Researcher: The target is a YciI family protein from Luteolibacter: MQFVLLIIHADPARWNSLTTDQRNEVHEACGVWHQELVDKGVAVHAVGLQAPDTTTVVRQKSGSVIVTDGPFSESKEVIGGFEIIDCASKEEAIAIAGRFPALDAGAVIEVRPTVTGPCKD

The starting nanobody, numbered sequentially along its chain: QVKLQESGGGLVQPGGSLRLSCASSVPLDDITRVGWYRQAPGKQRELVAGIIGYSYKKYADSVKGRFTISRDDAKNTVFLQMNSLTTEDTAVYYCNAQVLESLRFQDYWGQGTQVTVSS

The predicted pose of the binder on its target:
Amino acid sequence: MQFVLLIIHADPARWNSLTTDQRNEVHEACGVWHQELVDKGVAVHAVGLQAPDTTTVVRQKSGSVIVTDGPFSESKEVIGGFEIIDCASKEEAIAIAGRFPALDAGAVIEVRPTVTGPCKD
Amino acid sequence: QVKLQESGGGLVQPGGSLRLSCASSVPLDDITRVGWYRQAPGKQRELVAGIIGYSYKKYADSVKGRFTISRDDAKNTVFLQMNSLTTEDTAVYYCNAQVLESLRFQDYWGQGTQVTVSS
């Protein structure tokens, strides 16, 4: 079964309270966590995203396609990246997410199963 | 159900050392997060040290450099090596395990072991 682990920066104050060395330790631990998923044959794909100020939004308004800079949402909770995993169950996916080191540094993970087949409404 | 049994507490002089043990009724690989908490009289229970997943270790600022958490998978045991103890380390120390059961994380606690640091 495939799941997306959406990595969300939910507490920027917590992250900003860390020193540079502490942030590096979290990043290195997250790298080890990811490598363990690769070694188990569970990792499908992983992507880290740049800061929200690099975002471009494309939408339709009143019959026209428009383009704006900046994030779609003004929420403080922003998506920082994702991991796609292929594992046996949702229980296994949740256990994997629970081991994610950045949970203690202000991150949250949404565990969401993927759809199979054509795009659906 | 997970059972946790602490041992190794006792009376020690300031500057001394103790090693706490927490024996688990299940393999440590089945535990998502395991750690040590402490509660001094009149204070709230606080995290002392934890292991998240396999290798990520975290310590309270008050114990960094003095305490070391470790695990022995063959013995299903987690250890807390406590060095350079002070009277402020006097507390009941509890082992905690967070285990995923039926899509929910459950907390299991030991009964605690007393550590007393005094002259």
């Amino acid at each position: 079964m495939q799941f997306v682990l959406l990595i969300i920066h939910a507490d920027p104050a917590r992250w900003n309270s860390l020193t540079t060395d502490q942030r590096n330790e979290v990043h290195e631990a997250c790298g080890v966590w990811h490598q363990e998923l690769v070694d188990k044959g569970v990792a499908v794909h992983a992507v880290g995203l740049q800061a929200p100020d690099t975002t471009t939004v494309v939408r339709q308004k009143s019959g026209s396609v428009i383009v704006t800079d900046g994030p779609f949402s003004e929420s403080k909770e922003v998506i920082g990246g994702f991991e796609i995993i292929d594992c046996a169950s949702k229980e296994e996916a949740i256990a994997i997410a629970g081991r994610f080191p950045a949970l203690d540094a202000g991150a949250v993970i949404e565990v969401r199963p993927t759809v199979t087949g054509p795009c659906k409404d | 159900q997970v059972k946790l049994q602490e041992s190794g507490g006792g009376l020690v002089q300031p500057g001394g050392s103790l090693r706490l043990s927490c024996a688990s009724s299940v393999p440590l690989d089945d535990i998502t997060r395991v750690g040590w908490y402490r509660q001094a009289p009149g204070k709230q229970r606080e995290l002392v040290a934890g292991i998240i997943g396999y290798s990520y270790k975290k310590y309270a600022d008050s114990v960094k450099g003095r305490f070391t958490i470790s695990r022995d998978d063959a013995k299903n045991t987690v250890f807390l090596q406590m060095n350079s103890l002070t009277t402020e380390d006097t507390a009941v120390y509890y082992c905690n395990a967070q285990v995923l059961e039926s899509l929910r994380f459950q907390d299991y606690w030991g009964q605690g072991t007393q550590v007393t640091v005094s002259s």

Modeller: All structures and effects on binding here are computed predictions, not laboratory measurements.

Researcher: The first trial is L100F+F105L, in the binder's CDR3. L100 rests against target E91, I94 and A95, and F105 against I94. Is the pair tolerated without loss of affinity?

Modeller: No, predicted affinity drops sharply. The variant has no reliable placement, so contacts cannot explain why. The starting sequence remains the working design.

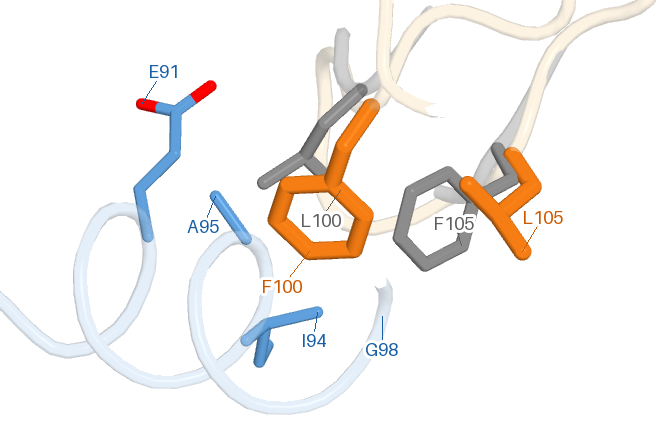
L100F+F105L laid onto the earlier pose near target E91, I94 and A95, with old side chains gray, new ones orange and target residues blue. Dashes in these pictures mark polar contacts in a single prediction; the text counts only contacts that most of the models share.

Researcher: Binder G53, in CDR2, grazes target R99. Is G53Y+F105L a weaker or stronger partner?

Modeller: Much weaker, the prediction suggests, and it is dropped. Its position is uncertain. Tyrosine may crowd a spot suited to glycine, but F105L could also be responsible.

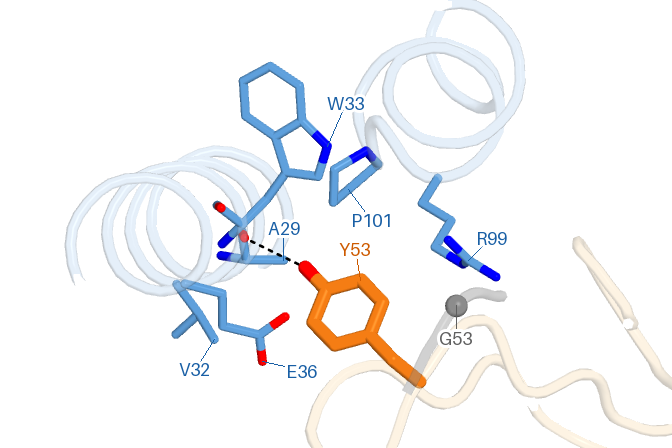
G53Y near target W33, E36 and R99.

Researcher: Binder Y56, in CDR2, lies against target A29 and P101. Does Y56F+L100F reduce affinity?

Modeller: Yes, predicted affinity falls steeply, so the working design stands. Without a trustworthy pose, the missing hydroxyl cannot be separated from the extra bulk at 100.

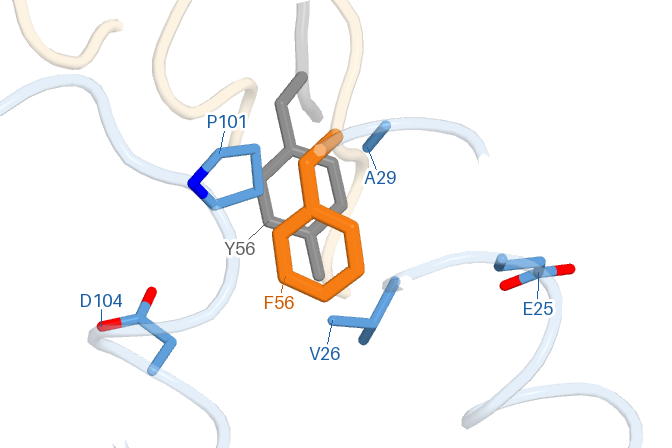
Y56F near target A29, P101 and D104.

Researcher: Binder S102 only brushes target E91. How does predicted affinity change with L100V+S102N?

Modeller: It rises, and this becomes the working design. V100 keeps leucine's partners, while binder N102 and L103 gain backbone hydrogen bonds to target E91. Binder R33 also bonds to target G98's backbone, and Y56 reaches target E25. The loop may sit more snugly against the helix, though neither mutation can take sole credit.

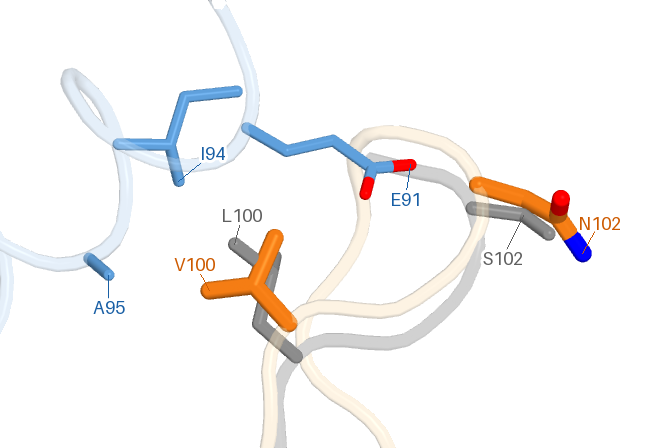
L100V+S102N beside target E91, I94 and A95.

Researcher: Binder L103 covers target K90, E91 and I94. Can I order L103G+F105L without worrying about losing binding?

Modeller: No, binding is predicted to drop heavily, so it is set aside. G103 retains only the backbone bond to E91, and L105 makes no lasting contact. Uncovering hydrophobic I94 is the likely cost.

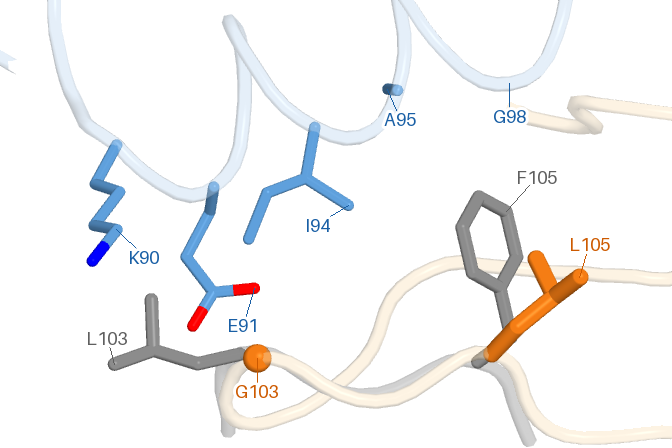
L103G+F105L beside target K90, E91 and I94.

Researcher: Binder T32, in CDR1, touches target G98 and R99, and Y54, in CDR2, touches E36. Does T32V+Y54W tighten or loosen the modelled complex?

Modeller: It tightens it, and both join the working design. Binder V32 adds target A95, while W54 spans target W33, E36, K40 and R99. Valine replaces a hydroxyl with a methyl, and the broad indole suits the long stems of charged side chains, so together they probably bury more nonpolar surface.

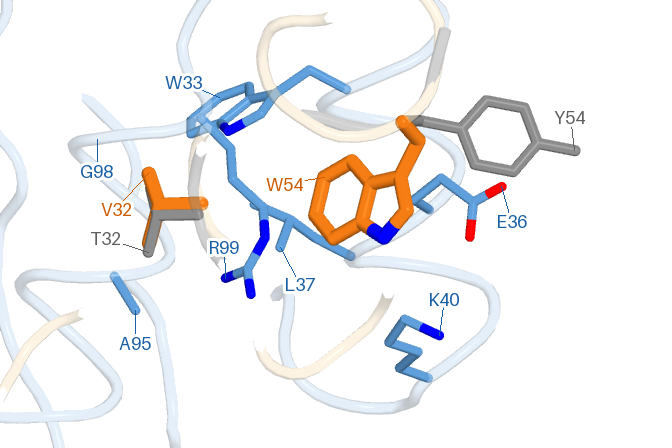
T32V+Y54W among target W33, E36, K40, A95 and R99.

Researcher: Binder R33 forms a salt bridge with target D104, besides its bond to G98, and Y56 lies on A29 and P101. Is R33W+Y56L tolerated?

Modeller: No, the predicted loss is large, and neither is kept. No dependable pose emerges, though removing both a charge pair and an aromatic ring is a plausible cause.

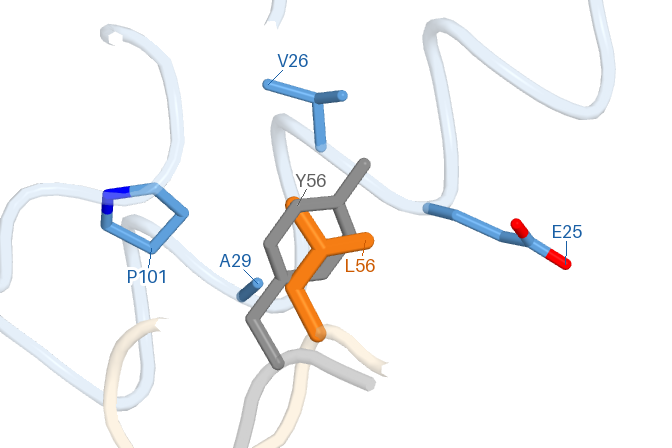
Y56L near target E25, V26, A29 and P101.

Researcher: Binder I31 skims target R99. Is I31T+R33G a weaker or stronger partner?

Modeller: Weaker in the prediction, so the working design is unchanged. T31 gains a backbone hydrogen bond to R99, and binder Y56 bonds to target D104, but G33 loses touch with the target. The gains apparently cannot replace arginine's contacts.

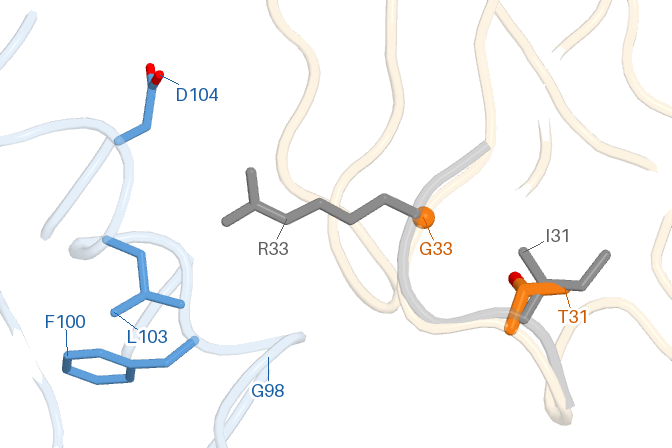
I31T+R33G near target G98 and D104.

Researcher: Binder D29, in CDR1, has a backbone hydrogen bond to target R99. Does D29G+R33G reduce affinity?

Modeller: Yes, greatly in the model, and it is discarded. G29 preserves that bond, but the D104 salt bridge goes and binder W54 leaves target K40. Two new glycines may also make CDR1 too flexible.

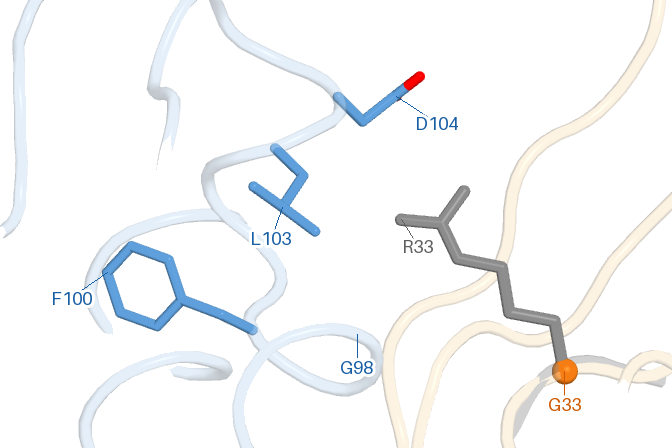
R33G near target G98 and D104.

Researcher: Binder F105 now lies on target I94 and G98, and I31 still skims R99. What does I31E+F105Y do to predicted affinity?

Modeller: It falls a long way, so neither carries forward. The variant cannot be placed with confidence, which leaves the cause open.

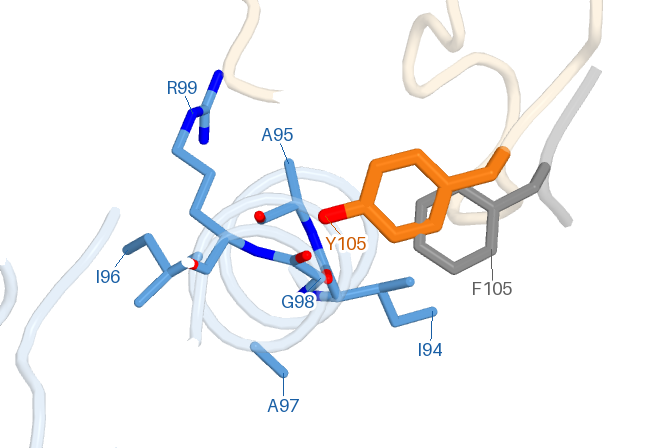
F105Y laid onto the earlier pose near target I94 and G98.

Researcher: Binder I52, in CDR2, contacts target R99 and D104, which R33 also holds. Can I safely order R33M+I52L?

Modeller: No, predicted binding drops, and the working design stays. L52 touches target R99 and P101, and binder D29 gains a salt bridge with target K40. However, M33 finds no stable partner and binder V32 leaves R99. Methionine's length is probably no substitute for arginine's charge.

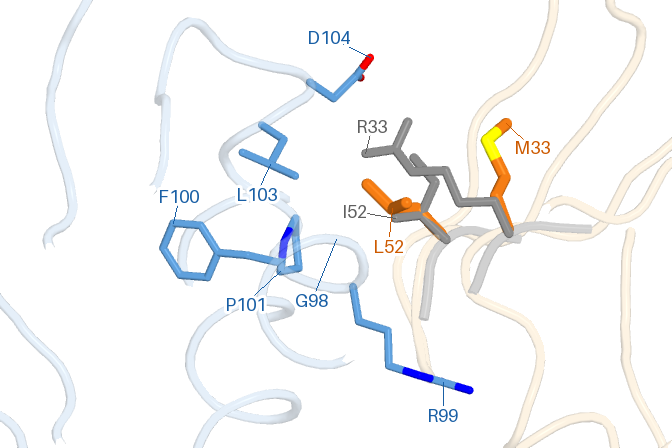
R33M+I52L near target G98, R99, P101 and D104.

Researcher: R33T+F105W changes the binder residues facing target D104 and I94. Does it tighten or loosen the modelled complex?

Modeller: It loosens it, and is not adopted. T33 makes no consistent contact, and W105 keeps target G98 but loses I94. Either loss could contribute.

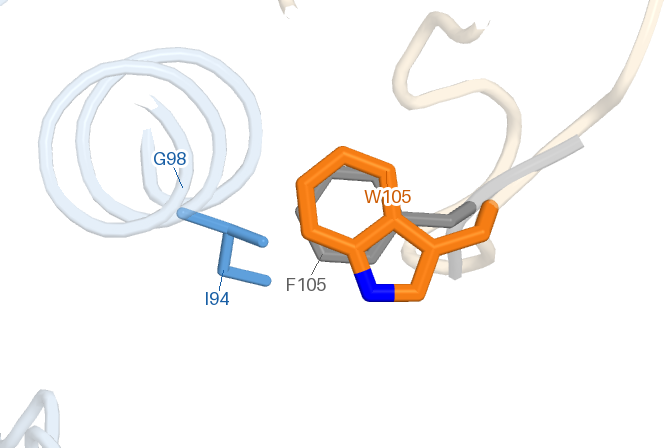
F105W beside target I94 and G98.

Researcher: Binder W54 spans target W33, E36, K40 and R99, and I52 meets R99 and D104. Is I52D+W54Q tolerated?

Modeller: No, predicted affinity falls severely, so both are left behind. Q54 retains only E36, D52 hardly reaches the target, and binder R33 loses its salt bridge. The pair strips away nonpolar packing, and aspartate may be unwelcome near acidic D104.

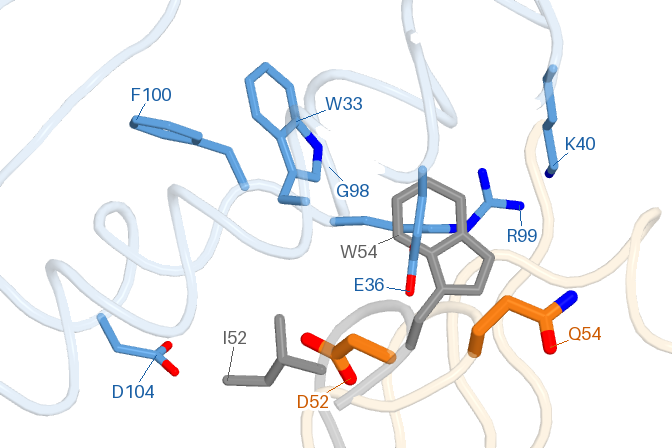
I52D+W54Q among target W33, E36, K40, R99 and D104.

Researcher: Binder D30 just grazes target R99, where I52 also rests. Is D30N+I52V a weaker or stronger partner?

Modeller: Stronger, according to the prediction, and it becomes the working design. N30 still only grazes R99, while V52 stays on R99 and releases D104. Binder D29 gains a salt bridge with target K40 and S55 meets target V32, though R33 loses its G98 bond. A smaller hydrophobic side chain may let the loops settle, but the mutations' effects are not separable.

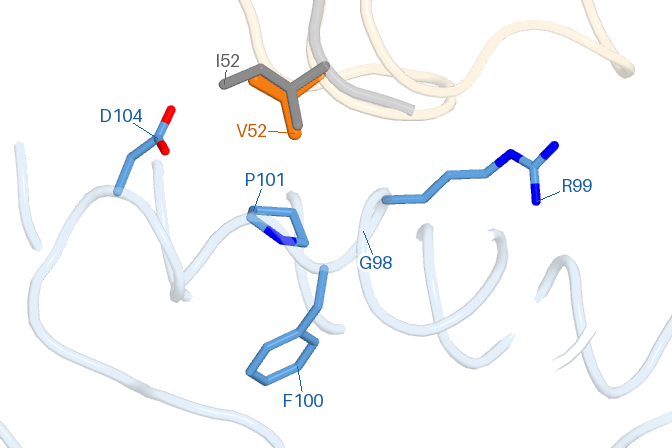
I52V beside target R99 and D104.

Researcher: Binder G53 is barely in contact with target R99, and N102 has its backbone bond to E91. Does G53A+N102Y reduce affinity?

Modeller: Yes, the predicted reduction is large, and neither is retained. A53 presses on R99 and Y102 keeps the backbone bond, but binder D29, S55 and Y56 lose target K40, V32 and V26, respectively. Even a methyl at 53 may displace CDR2, though tyrosine could share the blame.

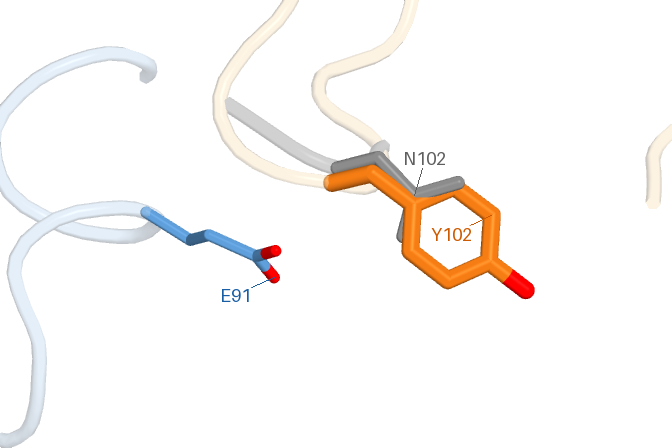
N102Y beside target E91.

Researcher: Binder S55 touches target V32, and L103 covers K90, E91 and I94. How does predicted affinity respond to S55A+L103R?

Modeller: It falls, so the working design is kept. A55 nearly loses target V32. R103 retains I94 and the E91 backbone bond, but brings positive charge close to target K90, probably causing repulsion.

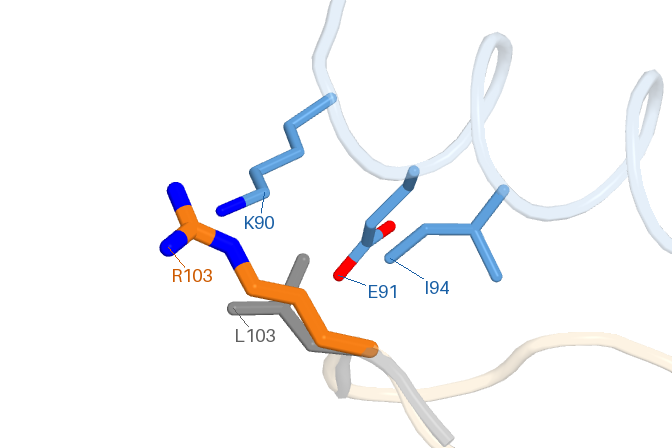
L103R beside target K90, E91 and I94.

Researcher: Which design is best overall?

Modeller: The one carrying D30N+T32V+I52V+Y54W+L100V+S102N. It is predicted to bind far better than the start, with moderate confidence in its interface: QVKLQESGGGLVQPGGSLRLSCASSVPLDNIVRVGWYRQAPGKQRELVAGIVGWSYKKYADSVKGRFTISRDDAKNTVFLQMNSLTTEDTAVYYCNAQVVENLRFQDYWGQGTQVTVSS

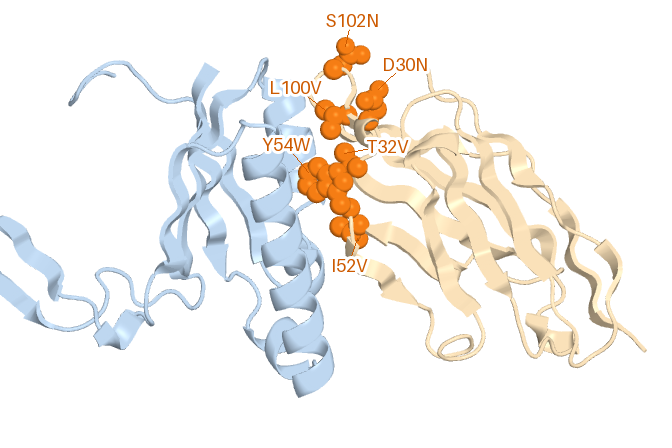
The final complex, with the target pale blue, the binder pale orange and side chains that differ from the start as orange spheres.

Researcher: What does this target want from a binder?

Modeller: The predictions favor nonpolar cover on the target helix around I94 and A95, supplied by binder V32, V100, L103 and F105, with backbone bonds from 102 and 103 to target E91. In CDR2 they favor compact V52 against target R99, broad W54 across target W33, E36 and K40, and aromatic Y56 over target A29 and P101. Charges pair binder R33 and K58 with target D104, and binder D29 with target K40.

They disfavor replacing binder R33, G53 or F105, adding bulk at 100, placing an acid at 52, or putting positive charge near target K90. Every mutation came paired with another, so these preferences for individual positions remain inferences.